# Mutating a nanobody against an HxlR family regulator

An exposed tryptophan surrounded by leucines, alanines and charged side chains poses a mixed chemical problem. A binder has to cover the nonpolar surface while replacing the water that satisfies the polar groups nearby. Here that surface was a mostly helical site on a Streptomyces HxlR family transcriptional regulator, and the binder was a 123-residue nanobody.

Target sequence, possibly a single domain: MTRRRQDSDVCGVTAAIAVVDGKWKTALLWLLESGPHRPAELRRRLPGLSEKVLTEALREMAADGLVHREVYDVLPPKTVYSLTAFGRELAEALAPLSDWGHRRLERLAEAARPAS

Starting nanobody: QVQLVESGGGLVQAGGSLRLSCTASGRTSSIHNVAWFRQAPGKERDRVSAINLSMDITWYHDSVKGRFTISRDNAKNTVYLQMNSLKPEDTAVYYCAAARGFGGPSEKYVNYWGQGTQVTVSS

Folding the sequences together gives this model.
Amino acid sequence: MTRRRQDSDVCGVTAAIAVVDGKWKTALLWLLESGPHRPAELRRRLPGLSEKVLTEALREMAADGLVHREVYDVLPPKTVYSLTAFGRELAEALAPLSDWGHRRLERLAEAARPAS
Amino acid sequence: QVQLVESGGGLVQAGGSLRLSCTASGRTSSIHNVAWFRQAPGKERDRVSAINLSMDITWYHDSVKGRFTISRDNAKNTVYLQMNSLKPEDTAVYYCAAARGFGGPSEKYVNYWGQGTQVTVSS
């Protein structure tokens, strides 16, 4: 019996990176870790972030289980985004990676300096 | 390994202004998030404002929006809190807090605390 096993494994690191892939998602995680936000507040704090791009990023983050969208029954209707427990776990998991990344940026900046 | 020192507190009349300073020493290159907290007597410690030094993003509690501004001077390893239009409700001990990691300046993630500086706003 010589049947090859299918190679369809998924790496946990690759899976984690996939949910923060994109220009704005790490900044959105940072802001939402600070507390719940309305979409207009997020746009004000992130210059260059269009309403269309924000809406798509938040929808993707919600689909990944990272954020919760709440709509309050007031006039006009009020929408607020917050981190889920799973989203907070991801933010915590990013801390050592962020530290490593900052050390990398320091190395790049040092390599680009003129000899002083 | 990082020490934080606050300064600039004091007594001020309602409607006045103060500027708090938080100066870091030691391994300051590891600090990427700085926040100001405050605690009034008998109350829980509240987050007032925060700055992500890497992304240059700021955050403010709704009670201080438009009145307080957080900023930084990298050459001096100092973060400032400019407090305008002060109210008696702003009376508290103000603490500088710093975190190494990515996450927001939630108290849960704070690595270093200053000793605090008193701000008193008289009516």
């Amino acid at each position: 019996m010589t049947r090859r096993r299918q190679d369809s494994d998924v790496c946990g690191v690759t899976a984690a990176i996939a949910v923060v892939d994109g220009k704005w998602k790490t900044a959105l995680l940072w802001l939402l870790e600070s507390g719940p936000h309305r979409p207009a507040e997020l746009r004000r704090r992130l210059p260059g972030l269009s309403e269309k791009v924000l809406t798509e990023a938040l929808r993707e983050m919600a689909a990944d289980g990272l954020v919760h969208r709440e709509v309050y029954d007031v006039l006009p209707p009020k929408t607020v985004y917050s981190l889920t427990a799973f989203g907070r776990e991801l933010a915590e998991a990013l801390a050592p990676l962020s530290d490593w990344g900052h050390r990398r940026l320091e190395r790049l900046a040092e390599a680009a300096r003129p000899a002083s | 390994q990082v020490q934080l020192v606050e300064s600039g507190g004091g007594l001020v009349q309602a409607g006045g202004s103060l500027r708090l300073s938080c100066t870091a020493s030691g391994r300051t290159s590891s600090i990427h998030n700085v926040a100001w907290f405050r605690q009034a007597p008998g109350k829980e410690r509240d987050r007032v404002s925060a700055i992500n030094l890497s992304m240059d993003i700021t955050w403010y509690h709704d009670s201080v929006k438009g009145r307080f501004t957080i900023s930084r001077d990298n050459a001096k390893n100092t973060v400032y809190l400019q407090m305008n239009s002060l109210k008696p409700e702003d009376t508290a001990v103000y603490y500088c807090a710093a975190a190494r990691g990515f996450g927001g300046p939630s108290e849960k993630y704070v690595n270093y605390w200053g000793q605090g500086t008193q701000v008193t706003v008289s009516s």

All structures and effects on binding were computed, and none was tested experimentally. Numbering runs sequentially along each chain rather than following an antibody scheme. Mutations always refer to the binder, and each candidate was built on, and compared with, the current lead.

At the start, all three of the binder's complementarity-determining loops (CDRs) converged on target W30, and CDR3 also reached target A91, E92 and L94.

## A50K

The A50K variant, modelled with the target, was seemingly a stronger binder. In CDR2, alanine had only rested against target W30. Lysine kept that packing, hydrogen-bonded to the W30 backbone and target S34, and formed a salt bridge with target E33. Its long, amine-tipped chain apparently suited a ring bordered by polar groups, outweighing contacts lost by binder R47, P105 and Y109. This candidate became the current lead.

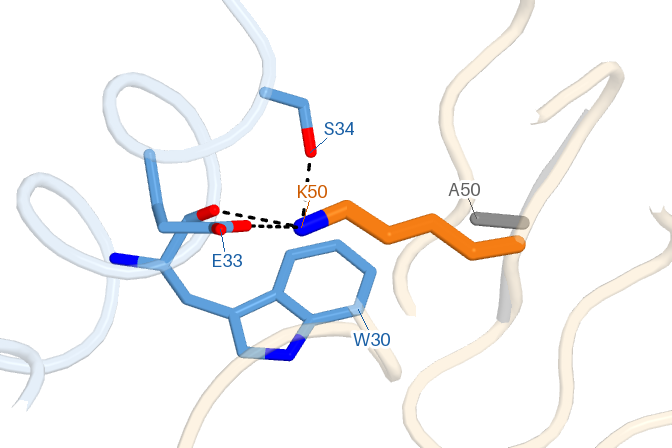
A50K beside target W30, E33 and S34, with the old side chain gray, the new one orange and target residues blue. The close-ups each come from a single predicted structure, whose polar contacts are dashed; a bond that most other predictions lack is treated as absent in the text.

## N33E + Y109T

With N33E + Y109T, predicted recognition of the target was better. In CDR1, glutamate kept asparagine's hydrogen bond to target W30 and added packing against it. In CDR3, threonine gave up tyrosine's hydrogen bond and packing with target E92 and only grazed target A95. Closer coverage of W30 may have helped, but neither mutation was tested alone. Both were carried forward.

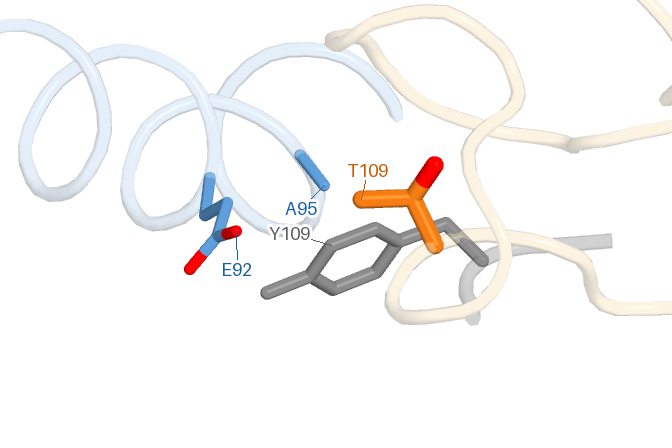
Y109T near target E92 and A95.

## W59S

The W59S variant was predicted to bind less tightly than the current lead. The CDR2 tryptophan had lain against target S34, whereas serine hydrogen-bonded to it and touched target W30. Binder F102 gained a backbone hydrogen bond to target S98, while binder K108 stopped packing on target E92. In this background, the new bonds may not have repaid the loss of a large ring. The mutation was set aside.

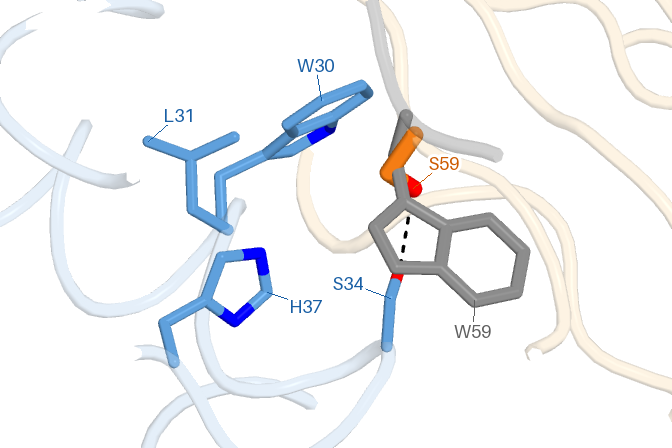
W59S among target W30, L31, S34 and H37.

## E33M + K50A + G103L

The E33M + K50A + G103L variant was expected to bind far less tightly, and the lead stood. It removed the charged side chains through which binder E33 and K50 had hydrogen-bonded to target W30, and enlarged a glycine in CDR3. No reliable pose emerged, so the new contacts could not be interpreted.

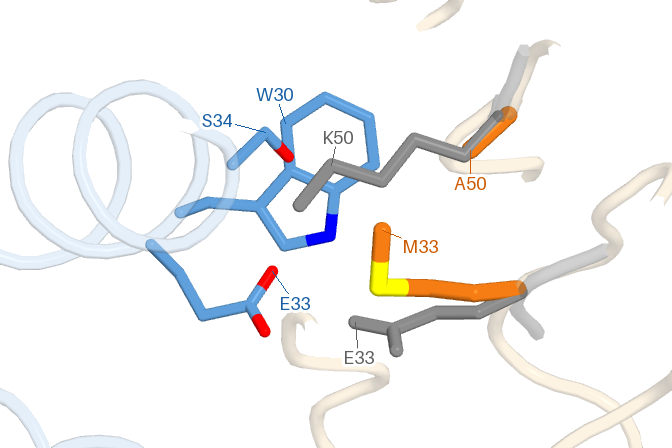
K50A and E33M, overlaid on the earlier design's pose, beside target W30, E33 and S34.

## K50A + S106G

Computed affinity after K50A + S106G turned out much lower. Alanine still touched target W30 but could supply neither lysine's hydrogen bonds nor its salt bridge. In CDR3, glycine lost serine's faint contact with target E33, and binder K108 let go of target E92. The lost polar links were a plausible cause, and neither mutation was kept.

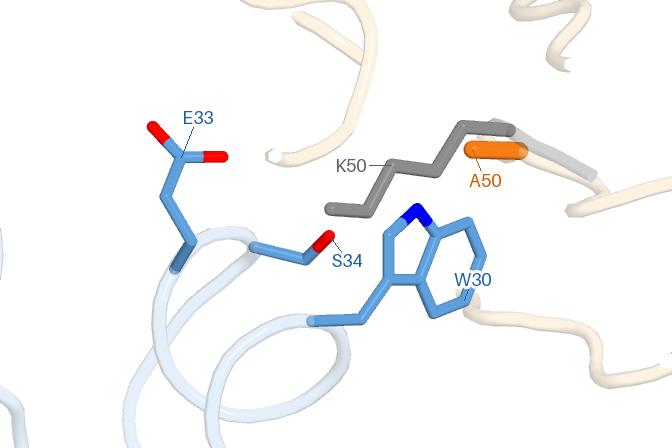
K50A beside target W30, E33 and S34.

## M55I + W59Y

Put simply, M55I + W59Y made the modelled binder stick far less tightly. In CDR2, methionine had covered target A27 and W30, but the shorter, branched isoleucine only brushed A27. Tyrosine packed against target S34 and H37 and hydrogen-bonded to the S34 backbone. Those gains may have been too small to offset the lost packing, and the pair was dropped.

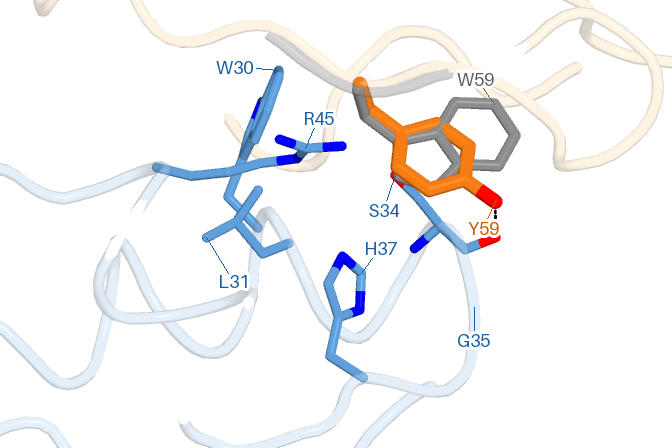
W59Y with target W30, L31, S34, G35, H37 and R45.

## K50V + W59N

In the modelled complex, K50V + W59N appeared to be a much weaker binder and was discarded. Valine retained only the packing on target W30. Asparagine hydrogen-bonded to target S34, R45 and the backbone of W30 and L31, yet the salt bridges from binder K50 to target E33 and binder K65 to target E41 disappeared. New hydrogen bonds need not pay, since each partner must first shed water.

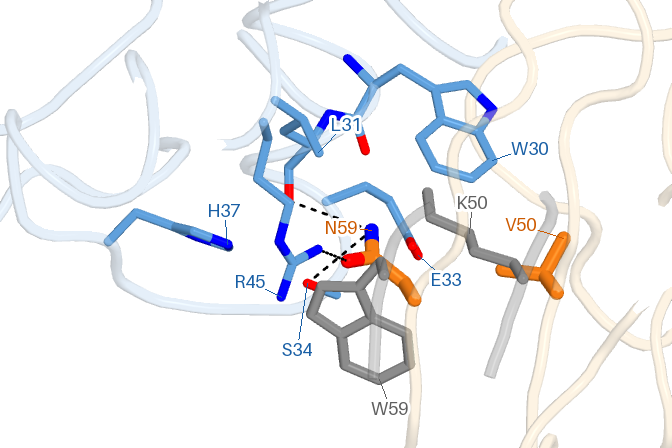
W59N and K50V with target W30, L31, E33, S34, H37 and R45.

## I51E + W59S + G103L

With I51E + W59S + G103L, predicted recognition was better. Binder S59 hydrogen-bonded to target S34 as binder K50 released it. Glutamate 51 in CDR2 barely reached target W30, like the isoleucine before it, and leucine 103 only grazed target E33. Nearby in CDR3, however, P105 settled against target E33 and R88, and the F102 backbone bonded to target S98.

Because W59S alone had been unfavorable, its companions seemed to matter, perhaps by reshaping the loops. All three mutations entered the current lead.

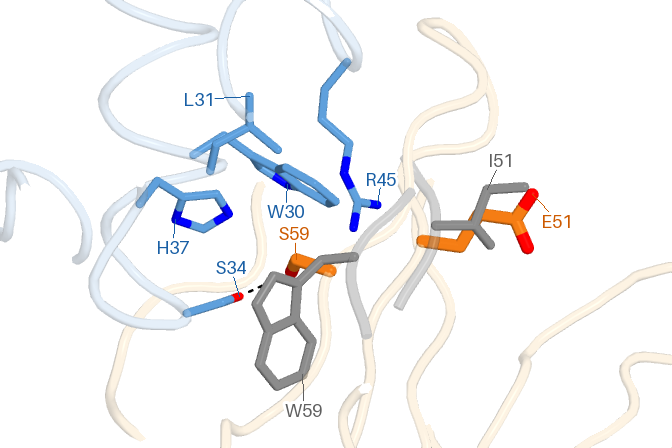
W59S and I51E with target W30, L31, S34, H37 and R45.

## L103I

The L103I variant was predicted to bind far less tightly and was rejected. Leucine had hardly touched target E33, and isoleucine made no steady contact. Binder P105 nevertheless lost its packing on target E33 and A91, and the binder S106 backbone lost its bond to target E92. Branching closer to the backbone may have disturbed the shape of CDR3.

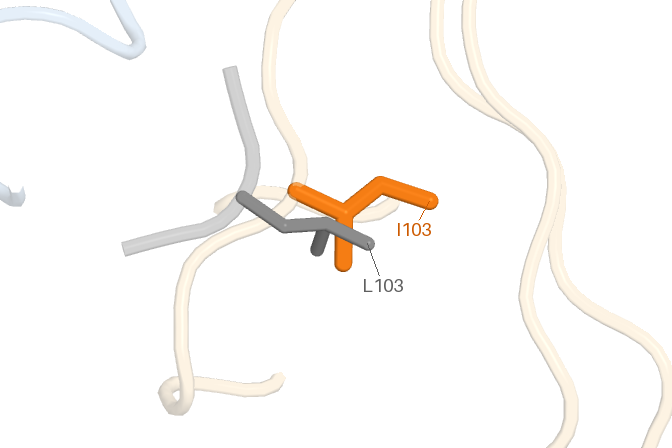
L103I, with no target residue close enough to be drawn.

## N52Y + S54G

The N52Y + S54G variant was expected to bind much less tightly, leaving the lead unchanged. In CDR2, tyrosine kept asparagine's packing on target W30 and also reached target H102, while glycine lost serine's marginal contact with that histidine. These contacts did not explain so large a decline.

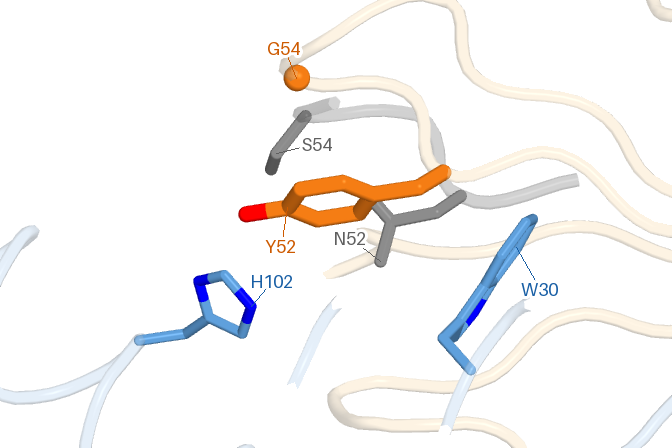
N52Y and S54G beside target W30 and H102.

## E33S + K50A + S106G

Computed affinity after E33S + K50A + S106G was far lower, and the candidate was dropped. Binder E33 and K50 had gripped target W30, and S106 had by now been hydrogen-bonding to target E92. Shortening them together probably weakened both patches, although the model was too uncertain to show what remained.

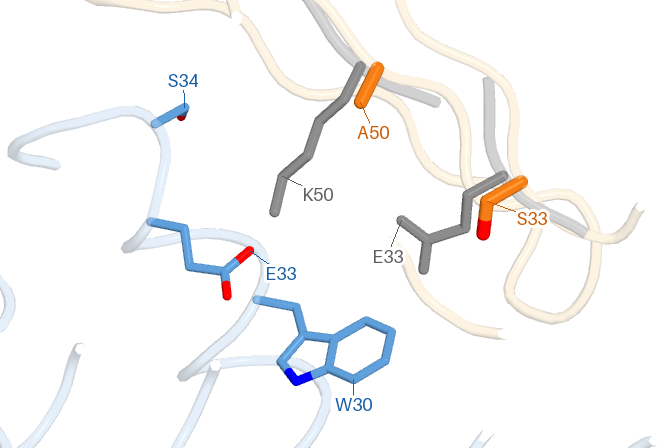
K50A and E33S near target W30, E33 and S34.

## E33S + K50A + S59W

In short, E33S + K50A + S59W made the modelled binder hold on much less tightly. Serine 33 preserved the hydrogen bond and packing with target W30, but alanine lost lysine's polar links, and tryptophan traded the hydrogen bond to target S34 for packing. Binder P105 and S106 also lost contacts, and binder K65 approached the like-charged target R45. These changes may have added up, and none of the mutations was kept.

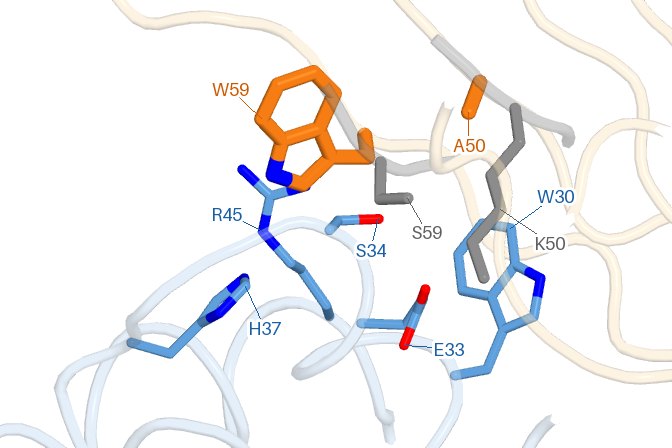
S59W and K50A with target W30, E33, S34, H37 and R45.

## K50A + E51I + S59W

Modelled with the target, K50A + E51I + S59W was seemingly a far weaker binder and was set aside. Restoring these starting CDR2 residues removed lysine's salt bridge to target E33 and serine's hydroxyl beside target S34. Without a trustworthy pose, the cause remained open.

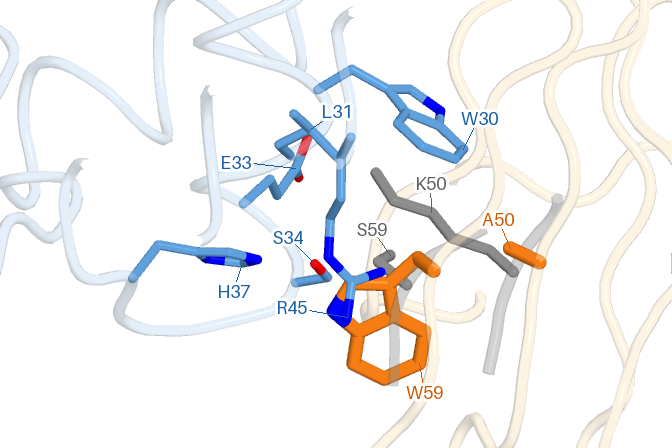
S59W and K50A near target W30, L31, E33, S34, H37 and R45.

## K50A + S106G + N111D

With K50A + S106G + N111D, predicted recognition was much poorer, and the lead stayed. The side chains that had bonded to target E33 and E92 were both removed, while binder N111 in CDR3 had made no steady contact to begin with. The placement of the complex was uncertain, so the aspartate's role could not be judged.

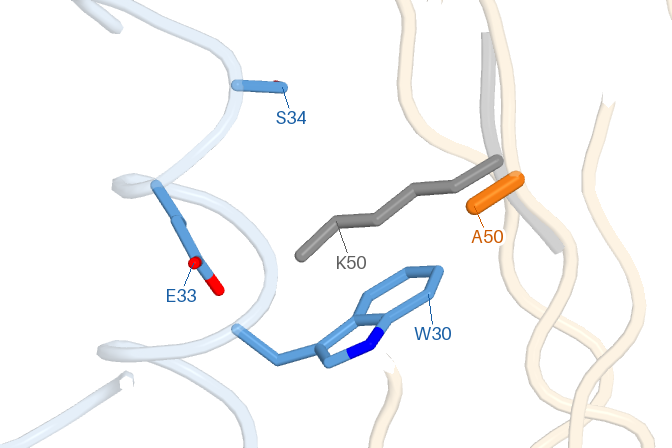
K50A near target W30, E33 and S34.

## L103R

The L103R variant was predicted to bind far less tightly and was not retained. Arginine skimmed target E33, A91 and A95 without forming a salt bridge. Binder P105 left target R88 and A91, and binder E33 stopped packing on target W30. As with isoleucine, the damage seemed indirect, involving the seating of P105.

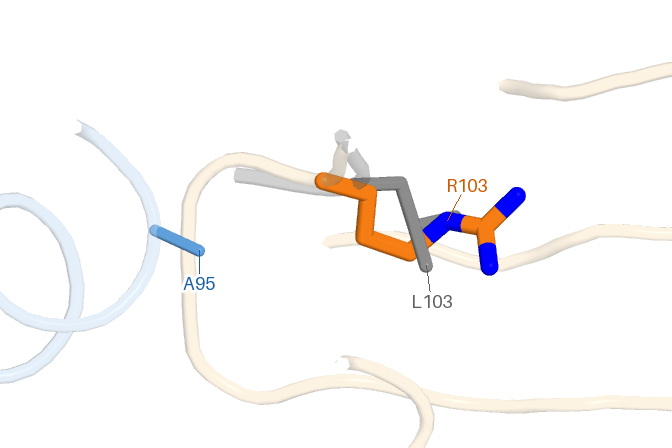
L103R beside target A95.

## K50R + E51Q + L103P

The K50R + E51Q + L103P variant was expected to bind much less tightly and was dropped. Arginine reproduced lysine's contacts and added a hydrogen bond to target S34, while glutamine and proline remained marginal contacts. Binder P105 lost target A91, and the binder S106 backbone lost target E92. This echoed L103I and cast suspicion on the proline, without isolating it.

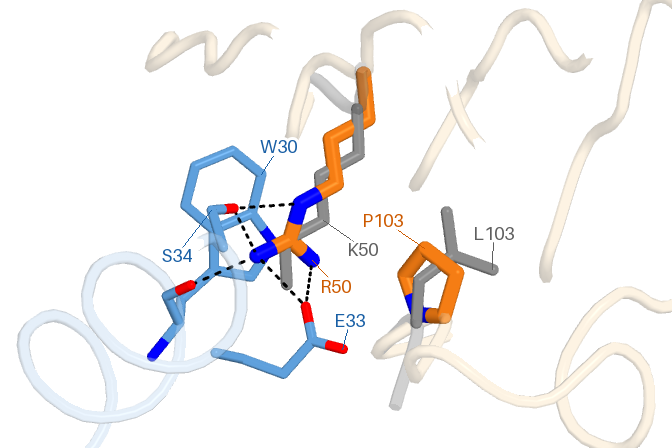
K50R and L103P with target W30, E33 and S34.

## K50A + E51I + T109Y

Computed affinity after K50A + E51I + T109Y was about unchanged, so the current lead was retained. Alanine again lost lysine's polar links, and position 51 stayed marginal. Tyrosine extended threonine's contact with target A95 to E92 and P96. Binder R27 also gained a salt bridge to target E106, while binder S59 swapped its bond to target S34 for packing on W30. These gains may have compensated, and lysine was evidently dispensable in this combination.

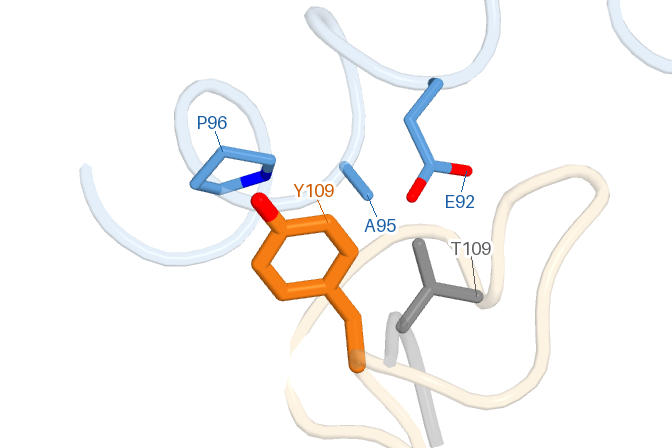
T109Y beside target E92, A95 and P96.

## G104F

Put plainly, G104F made the modelled binder stick far less tightly, and it was rejected. Phenylalanine pressed against target E33, A91 and E92, which the CDR3 glycine had only grazed. Meanwhile, binder F102 lost target L94, and binder P105 lost target R88 and A91. The ring probably displaced neighbors that had fitted better.

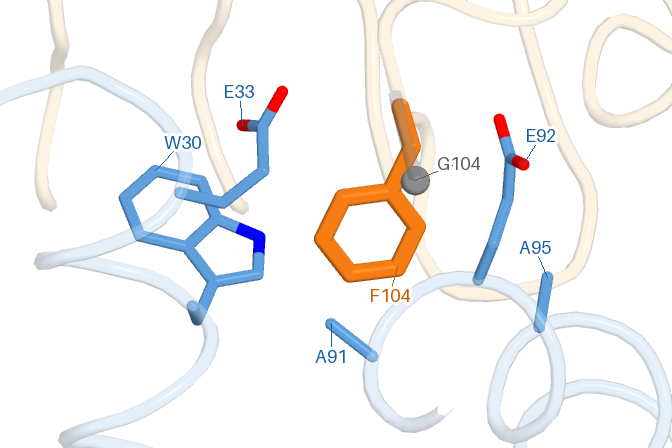
G104F among target W30, E33, A91, E92 and A95.

## K50E + S106G

The K50E + S106G variant, as modelled, appeared to be a much weaker binder and was discarded. It put a negative charge where lysine had paired with target E33 and removed the hydroxyl that had bonded to target E92. Repulsion was a reasonable suspicion, but no dependable pose was available to check it.

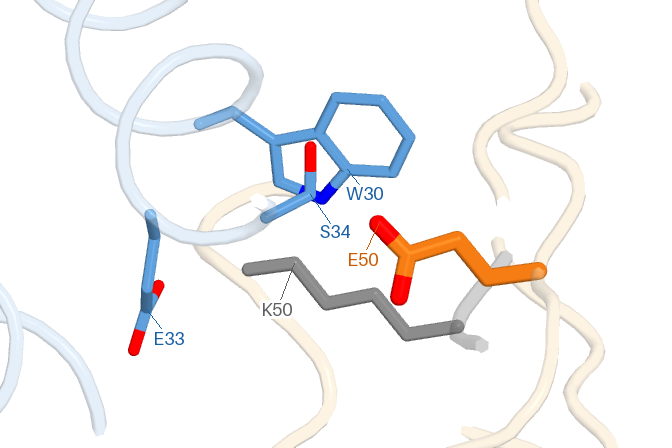
K50E near target W30, E33 and S34.

## The final design and what the target favors

The best design came from I51E + W59S + G103L and also carried A50K and N33E + Y109T. It was predicted to bind far better than the starting nanobody, with a confidently modelled interface.

Final sequence: QVQLVESGGGLVQAGGSLRLSCTASGRTSSIHEVAWFRQAPGKERDRVSKENLSMDITSYHDSVKGRFTISRDNAKNTVYLQMNSLKPEDTAVYYCAAARGFLGPSEKTVNYWGQGTQVTVSS

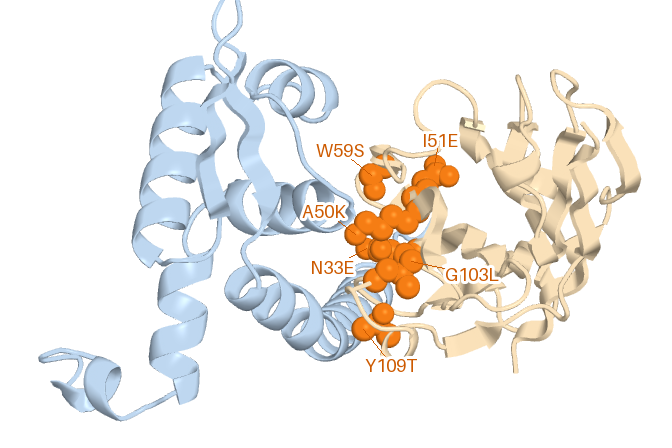
The whole final complex, with the target pale blue, the binder pale orange and side chains that differ from the start as orange spheres.

The predictions favored surrounding target W30 with both packing and hydrogen bonds. Binder E33 and K50 supplied both, N52, I57 and F102 added packing, and M55 covered neighboring target A27. A long, positive side chain at binder position 50 suited target E33, and its loss was tolerated only in a candidate that also restored I51 and Y109. Serine at binder position 59 suited target S34, but was favored only alongside E51 and L103.

On the other patch, the predictions favored a CDR3 that seated aromatic F102 against target L94 and S98, compact P105 against target R88 and A91, and the S106 hydroxyl at target E92. Binder R100 added a salt bridge to target D99. Leucine at 103 and glycine at 104 seemed to support this arrangement while barely touching the target themselves.

The models argued against bulk at binder position 104, against isoleucine or arginine at 103, and against removing the polar side chains at 50 and 106 together. Above all, they disfavored adding a local contact at the expense of the fit of the surrounding loop.